# Nanobody mutations against an ANTAR domain-containing protein

Target, an ANTAR domain-containing protein from Streptomycetaceae: MDIPRRLIELQRAVEAADNRYRSNAGENATVALAVWSDATAALVQGITDCAEEQGVPRREVERALEQAMRPPLPLD

Starting nanobody, numbered sequentially along the chain: QVQLQESGGGLVQAGSSLRLACAATGSSLSDYVVGWYRQAPGKQRGMVAIILPDGATSYADSVKGRFTISRDNAKNTVYLQMNSLKPEDTATYYCHAVRRRDSSPPGGADTYWGQGTQVTVSS

Co-folded model of the target and the binder:
Amino acid sequence: MDIPRRLIELQRAVEAADNRYRSNAGENATVALAVWSDATAALVQGITDCAEEQGVPRREVERALEQAMRPPLPLD
Amino acid sequence: QVQLQESGGGLVQAGSSLRLACAATGSSLSDYVVGWYRQAPGKQRGMVAIILPDGATSYADSVKGRFTISRDNAKNTVYLQMNSLKPEDTATYYCHAVRRRDSSPPGGADTYWGQGTQVTVSS
């Protein structure tokens, strides 16, 4: 299915902010959590909107977004 | 399991003030990042203000100095004080609460939206 570029960008923002939160302490972790929260709100709304527009369950959009975002991980 | 109920919206003249409230039931908001978002017709929903569990806040540039978010944990309620309202503040205002779940991909957060409250600012 087609994944809007906006959802890919939002997913990247969520991941980056989560990494900053995990990697920082104090004020930097607080800022990262705020960024994470806003990106998550936008992403959840965007997934819902995409699912409605495409007539599919949200889970299908989530699956497609995950595949579109990540390069294949090496299998052992 | 969190239910969010917004209140305090209405029709006011430019320059007026309003105070929105987001009351939660089902669970405490103390561990949540809580935010106010707004959506005008034909626009995407955008962040207005957020308050973190530790009390830190962040605001959209368009509302800095005019809006203040606050939390009252005893009442399990988050407020948005809106001063010097402008017609461009006209929107439906939504409360959003989110808490991280460890190591989760997208959708791995505990997240809840309220139903929204209308704010209309006439010139």
């Amino acid at each position: 299915m087609d994944i809007p570029r906006r959802l890919i960008e939002l997913q990247r923002a969520v991941e980056a902010a989560d990494n900053r939160y995990r990697s920082n302490a104090g004020e930097n972790a607080t800022v990262a959590l705020a960024v994470w929260s806003d990106a998550t709100a936008a992403l959840v709304q965007g997934i819902t909107d995409c699912a409605e527009e495409q007539g599919v369950p949200r889970r299908e959009v989530e699956r497609a977004l995950e595949q579109a975002m990540r390069p294949p991980l090496p299998l052992d | 399991q969190v239910q969010l109920q917004e209140s305090g919206g209405g029709l006011v003249q430019a320059g007026s003030s309003l105070r929105l409230a987001c009351a939660a039931t089902g669970s405490s908001l103390s561990d949540y990042v809580v935010g106010w978002y707004r959506q005008a017709p034909g626009k995407q929903r955008g962040m207005v203000a957020i308050i973190l569990p530790d009390g830190a806040t962040s605001y959209a540039d368009s509302v800095k100095g005019r809006f203040t978010i606050s939390r009252d944990n005893a009442k399990n309620t988050v407020y948005l004080q809106m001063n010097s309202l402008k017609p461009e503040d006209t929107a439906t205002y939504y409360c959003h609460a989110v808490r991280r779940r460890d190591s989760s991909p997208p959708g791995g957060a505990d997240t809840y939206w309220g139903q929204g409250t209308q704010v209309t600012v006439s010139s």

All structures here are computed, so read every effect on binding as a prediction, not a measurement.

## p.Ser103Asp, p.Pro106Gly and p.Thr111Ser

Problem: What do these three CDR3 mutations do together?

Solution: The mutant ranks about level with the starting parent sequence, which is retained. Binder position 103 makes no lasting contact either way. Gly106 gives up proline's contact with target Gln11, and Ser111 only grazes target Val44, where threonine rested.

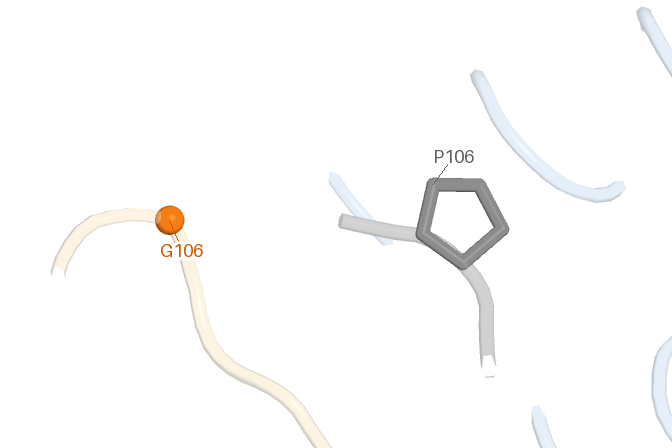
The p.Pro106Gly site with the old binder overlaid on the new pose, old side chains gray and new ones orange; target residues, blue in these close-ups, are too distant to appear. Here and below, any dashes link polar atoms that lie close in one sampled model; only those that persist from model to model count as bonds in the text.

## p.Val33Ile, p.Arg100Ile and p.Ala109Tyr

Problem: How does the binder fare with isoleucines in CDR1 and CDR3, plus a CDR3 tyrosine?

Solution: It is expected to be a much weaker binder, and the mutations are discarded. In the parent sequence, Val33 meets target Leu33 and Ser37, Ala109 meets target Trp36, and Arg100 forms a salt bridge with target Asp18. The mutant cannot be placed reliably, and no single mutation can be blamed.

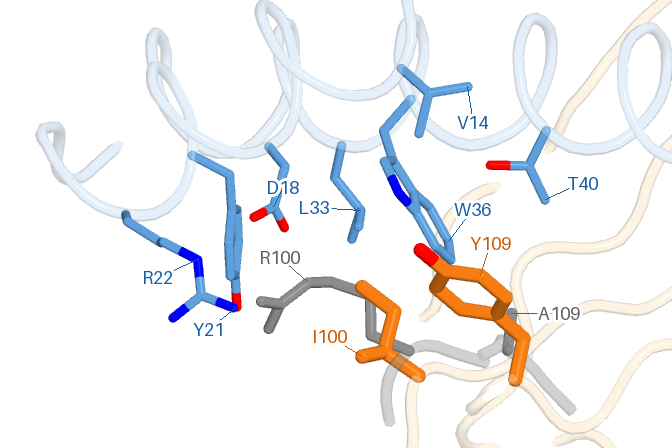
p.Arg100Ile and p.Ala109Tyr overlaid on the earlier pose, near target Asp18, Tyr21, Trp36 and Thr40.

## p.Pro106Gly

Problem: What does this CDR3 glycine do alone?

Solution: It is expected to help, and the mutant becomes the parent sequence. The contact with target Gln11 disappears without a steady replacement, so contacts do not explain the gain. Glycine's flexibility may let the loop settle more comfortably.

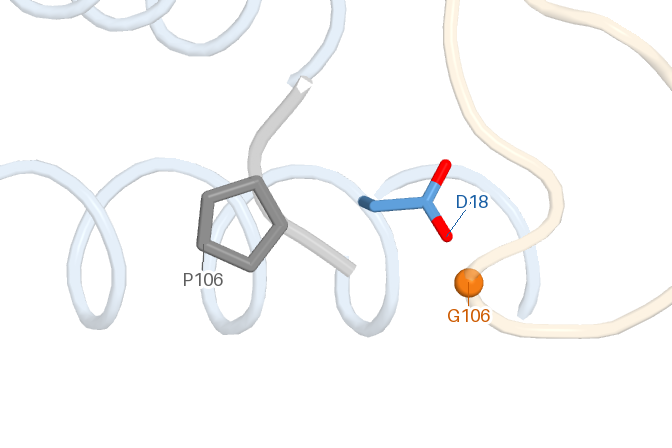
p.Pro106Gly near target Asp18, with the old binder overlaid on the new pose.

## p.Leu52Val

Problem: What happens when this CDR2 side chain is shortened?

Solution: The mutant is predicted to bind more weakly and is set aside. Leu52 lies against target Thr30, Leu33 and Ala34, whereas valine only brushes Thr30, apparently too short to cover the patch. Binder Arg45 also loses its hydrogen bond to target Gln45.

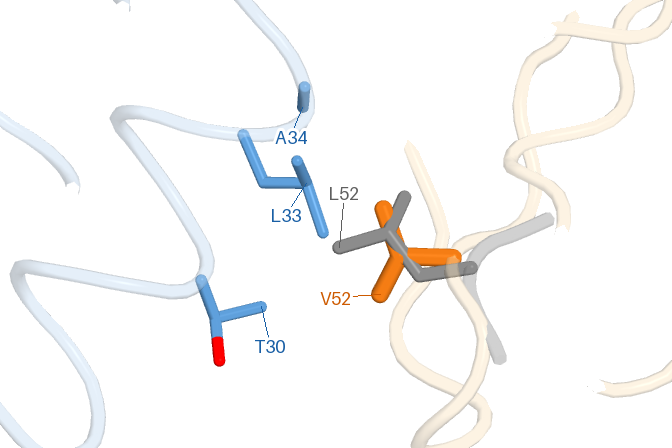
p.Leu52Val beside target Thr30, Leu33 and Ala34.

## p.Arg100Asn

Problem: Can a small polar residue replace this CDR3 arginine?

Solution: The mutant ranks far lower, so arginine stays. Besides pairing with target Asp18, Arg100 lies along target Tyr21, Leu33 and Trp36, despite the nearby positive charge of target Arg22. Asparagine has neither that reach nor that charge, which may be why no dependable pose emerges.

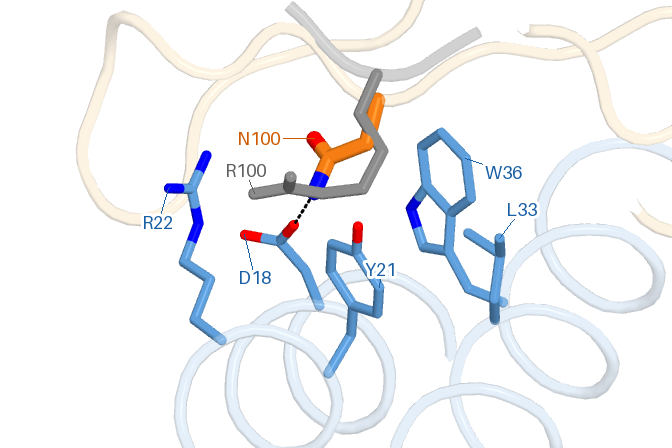
p.Arg100Asn among target Asp18, Tyr21, Arg22, Leu33 and Trp36.

## p.Arg100Ile

Problem: What about a hydrophobic residue at the same position?

Solution: Isoleucine is expected to hurt severely and is rejected. The pose is again uncertain. A nonpolar side chain might suit target Tyr21, Leu33 and Trp36, but cannot pair with target Asp18. Both replacements suggest that this site needs length and positive charge together.

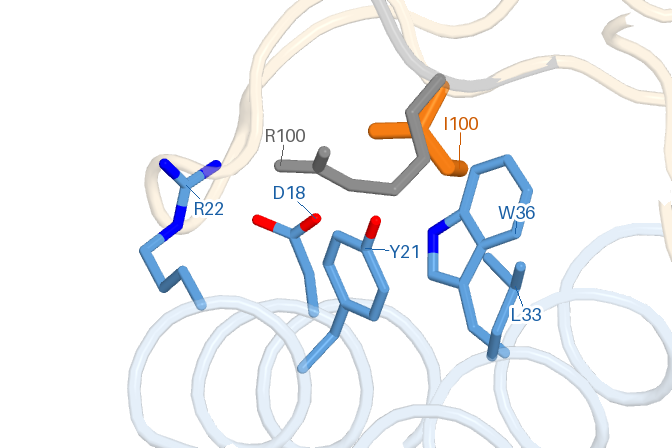
p.Arg100Ile overlaid on the earlier pose, among target Asp18, Tyr21, Arg22, Leu33 and Trp36.

## p.Ser58Val, p.Ser103Asp and p.Thr111Asp

Problem: What follows from a CDR2 valine and two CDR3 aspartates?

Solution: This mutant is expected to be a stronger binder and becomes the parent sequence. Where neither serine made steady contact, Val58 grazes target Ala34 and Asp103 grazes target Arg22, a plausible charge match. Asp111 sits against target Val44, which threonine only skimmed in the outgoing parent sequence. This comparison cannot divide the credit.

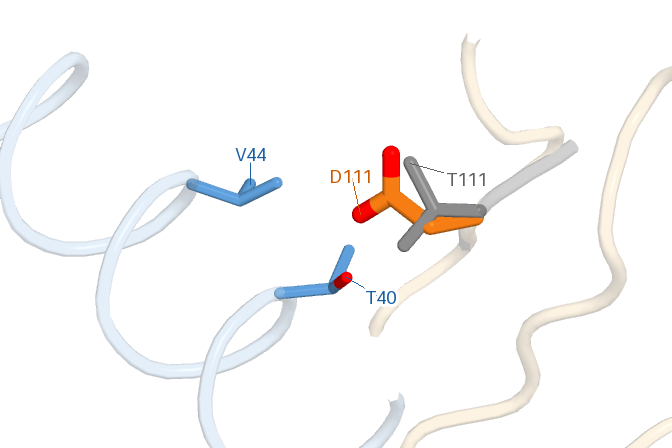
p.Thr111Asp beside target Thr40 and Val44.

## p.Arg99Gln

Problem: How does removing this CDR3 charge affect the design?

Solution: The mutant ranks far lower, and Arg99 is kept. Both side chains make only glancing contact with target Trp36, so the interface offers no clear explanation. Arginine might support the loop's shape or the binder's charge balance.

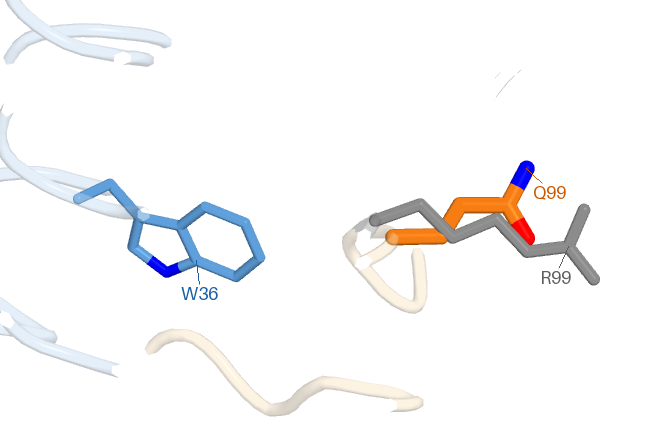
p.Arg99Gln near target Trp36.

## p.Ser104Asn, p.Pro105Gly and p.Gly106Trp

Problem: What comes of changing three consecutive CDR3 residues?

Solution: Binding is predicted to be much weaker, so the parent sequence stands. Trp106 reaches target Gln11, Leu65, Glu66 and Met69. However, binder positions 104 and 106 stop brushing target Asp18, position 105 leaves target Arg22, and binder Arg100 loses target Leu33. The loop may be trading useful contacts for less useful ones, though the individual effects are unresolved.

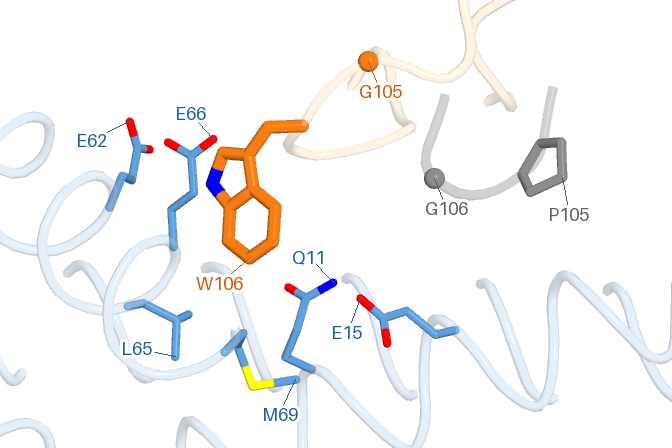
p.Gly106Trp and p.Pro105Gly near target Gln11, Leu65, Glu66 and Met69, with the old binder overlaid on the new pose.

## p.Ala56Gly

Problem: What is the effect of deleting one CDR2 methyl group?

Solution: The mutation is expected to hurt and is not kept. Alanine's light touch on target Thr30 vanishes, and binder Pro105 loses target Arg22. Glycine may loosen CDR2 enough to shift the binder.

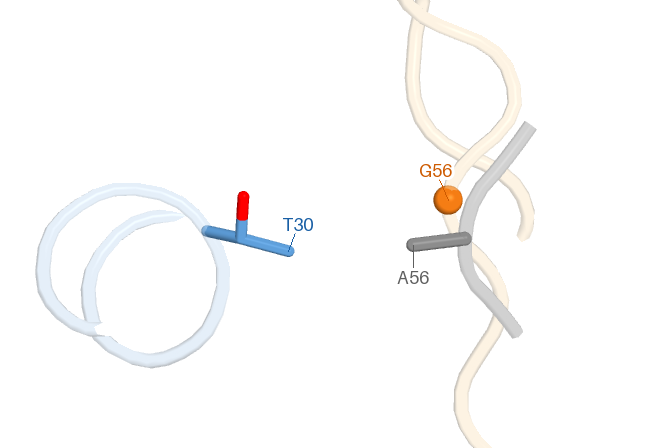
p.Ala56Gly near target Thr30.

## p.Leu52Val

Problem: How does this CDR2 valine behave now that the parent sequence carries Val58?

Solution: The mutant again ranks lower, and leucine remains. Val52 holds target Thr30 and Leu33 but loses Ala34. Binder Val58 moves against that alanine, apparently without making up for leucine's reach.

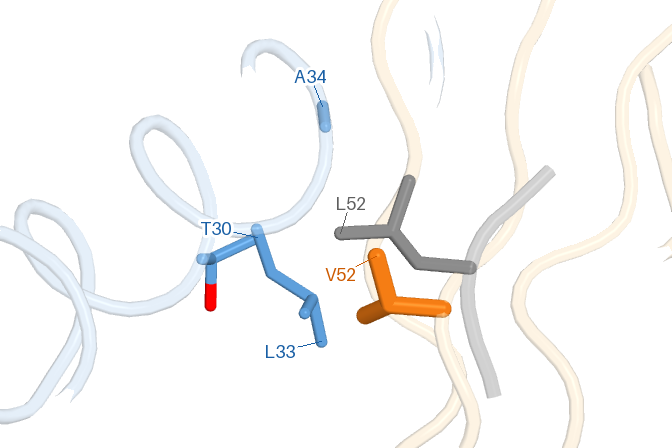
p.Leu52Val facing target Thr30, Leu33 and Ala34.

## p.Ala109Leu

Problem: How does a larger side chain fare at this CDR3 position?

Solution: The mutant is expected to be a far weaker binder and is dropped. Ala109 fits against target Trp36, while the leucine version has no trustworthy pose. There is probably little room beside that ring, consistent with the earlier mutant containing Tyr109.

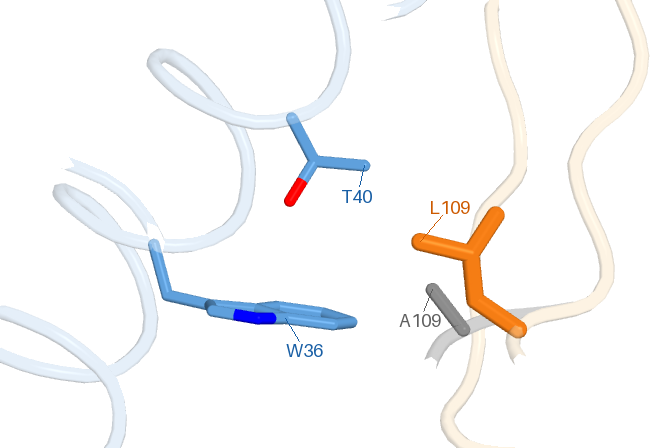
p.Ala109Leu beside target Trp36 and Thr40.

## p.Val98Leu

Problem: What does one extra carbon do here in CDR3?

Solution: It is expected to hurt badly, so valine stays. Val98 nestles against target Trp36, Ser37 and Thr40, but with leucine the binder's placement becomes uncertain. Both are hydrophobic, so size and branching are the likely issue.

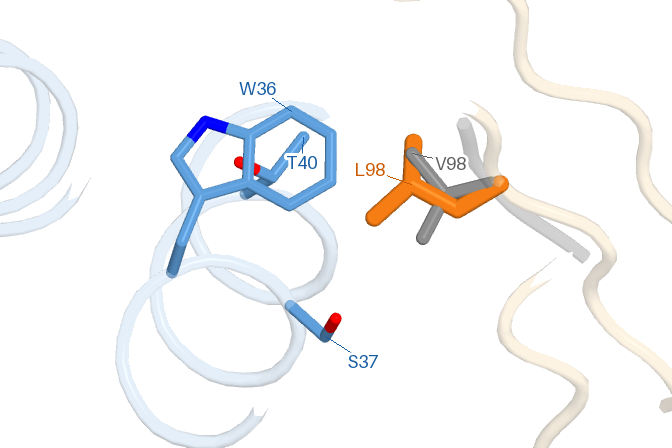
p.Val98Leu among target Trp36, Ser37 and Thr40.

## p.Leu52Ile

Problem: Is leucine's isomer interchangeable with it in CDR2?

Solution: The mutant is predicted to bind more weakly and is passed over. Ile52 keeps target Thr30 and Leu33 but misses Ala34, and binder Pro105 loses target Arg22. Like valine, isoleucine branches next to the backbone, a shape that may fit this patch poorly.

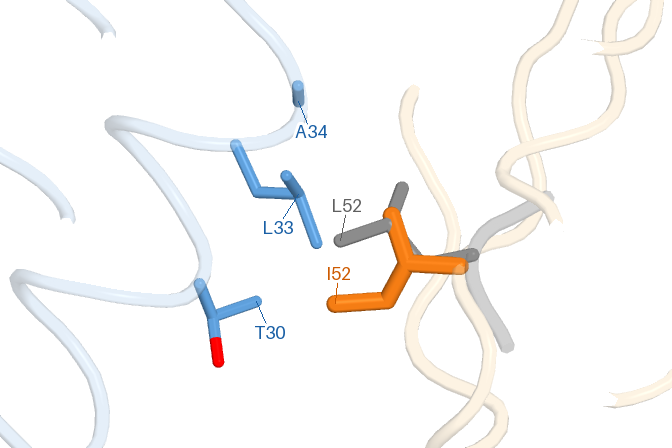
p.Leu52Ile beside target Thr30, Leu33 and Ala34.

## p.His96Met

Problem: What happens when methionine replaces histidine at the base of CDR3?

Solution: The mutant ranks lower, leaving the parent sequence unchanged. Both residues contact target Ala41. Binder Tyr37 even gains a hydrogen bond to target Asp38, and binder Asp111 a salt bridge to target Arg58. These contacts leave the decline unexplained.

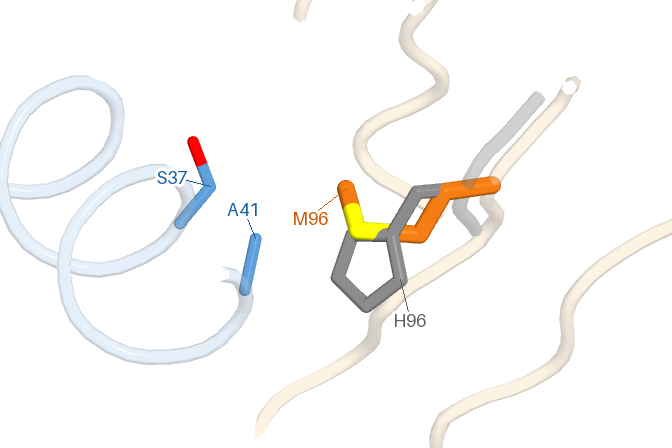
p.His96Met near target Ser37 and Ala41.

## p.Asp111Ser

Problem: How does a small neutral residue compare with this CDR3 aspartate?

Solution: The mutant is predicted to bind more tightly and becomes the parent sequence. Aspartate pressed against target Val44, whereas serine only skims target Thr40 and Val44. Binder Tyr37 gains its hydrogen bond to target Asp38. Removing a charge from beside a nonpolar side chain may account for the benefit.

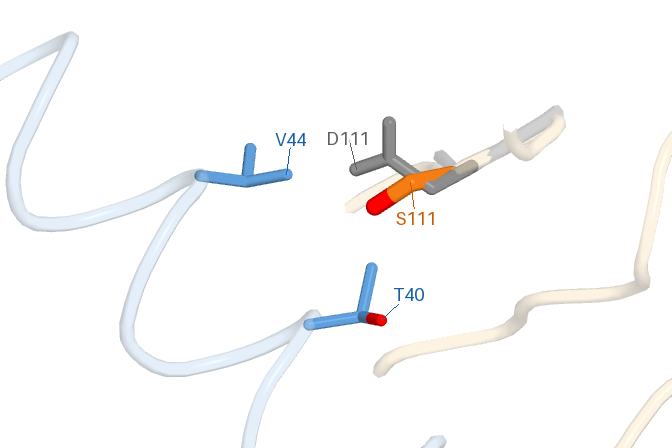
p.Asp111Ser beside target Thr40 and Val44.

## p.Leu52Val

Problem: What does this CDR2 valine do alongside binder Ser111?

Solution: The mutant ranks far lower and is not adopted. Leucine contacts target Thr30 and Leu33, but valine keeps only Leu33. Although binder Val58 gains target Ala34, binder Arg100 loses target Leu33, and the hydrogen bonds from binder Tyr37 and Arg45 to target Asp38 and Gln45 disappear. The shorter side chain seems to unsettle the wider interface.

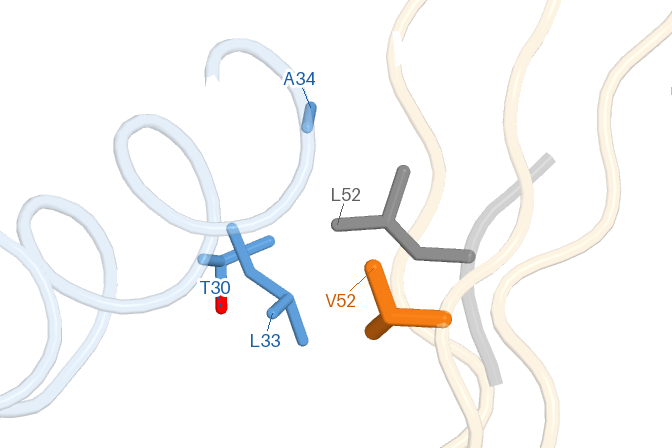
p.Leu52Val near target Thr30, Leu33 and Ala34.

## The resulting design

The best design overall carries p.Ser58Val, p.Ser103Asp, p.Pro106Gly and p.Thr111Ser. It ranks far above the start, with moderate confidence in its predicted interface. Only Val58 separates it from the first mutant, which ranked level with the start, so that valine appears to help in this background despite making no firm contact.

Final sequence: QVQLQESGGGLVQAGSSLRLACAATGSSLSDYVVGWYRQAPGKQRGMVAIILPDGATVYADSVKGRFTISRDNAKNTVYLQMNSLKPEDTATYYCHAVRRRDDSPGGGADSYWGQGTQVTVSS

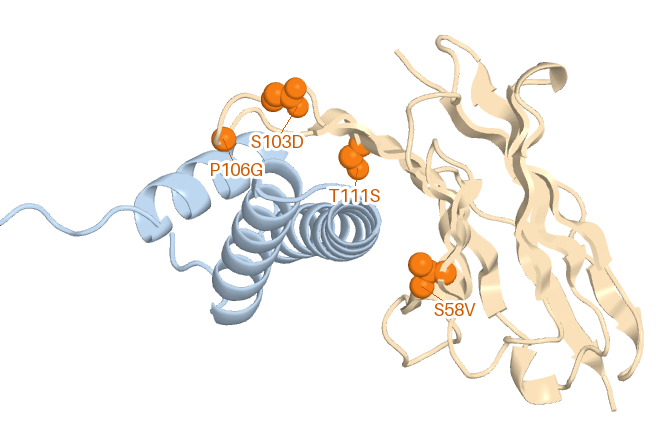
The whole final complex, with the target pale blue, the binder pale orange and side chains that differ from the start as orange spheres.

## What this target wants from a binder

The predictions favor a close fit along the target helix from Thr30 to Gln45. On the binder, that means leucine at 52 against target Thr30 and Leu33, and compact Val98 and Ala109 against target Trp36. Binder Arg100 supplies a long, positive side chain that contacts that ring and pairs with target Asp18.

In the models, binder Val33 covers target Leu33 and Ser37, while binder His96 and Trp113 meet target Ala41. Binder Tyr37 and Arg45 hydrogen-bond to target Asp38 and Gln45, and binder Pro105 rests on target Arg22.

At the binder's edges, the predictions favor flexible Gly106, neutral Ser111 and Val58, along with keeping Ala56 and Arg99. They disfavor extra bulk at 98 or 109, valine or isoleucine at 52, methionine at 96, and shorter, uncharged residues at 99 or 100. New contacts alone do not ensure a higher rank.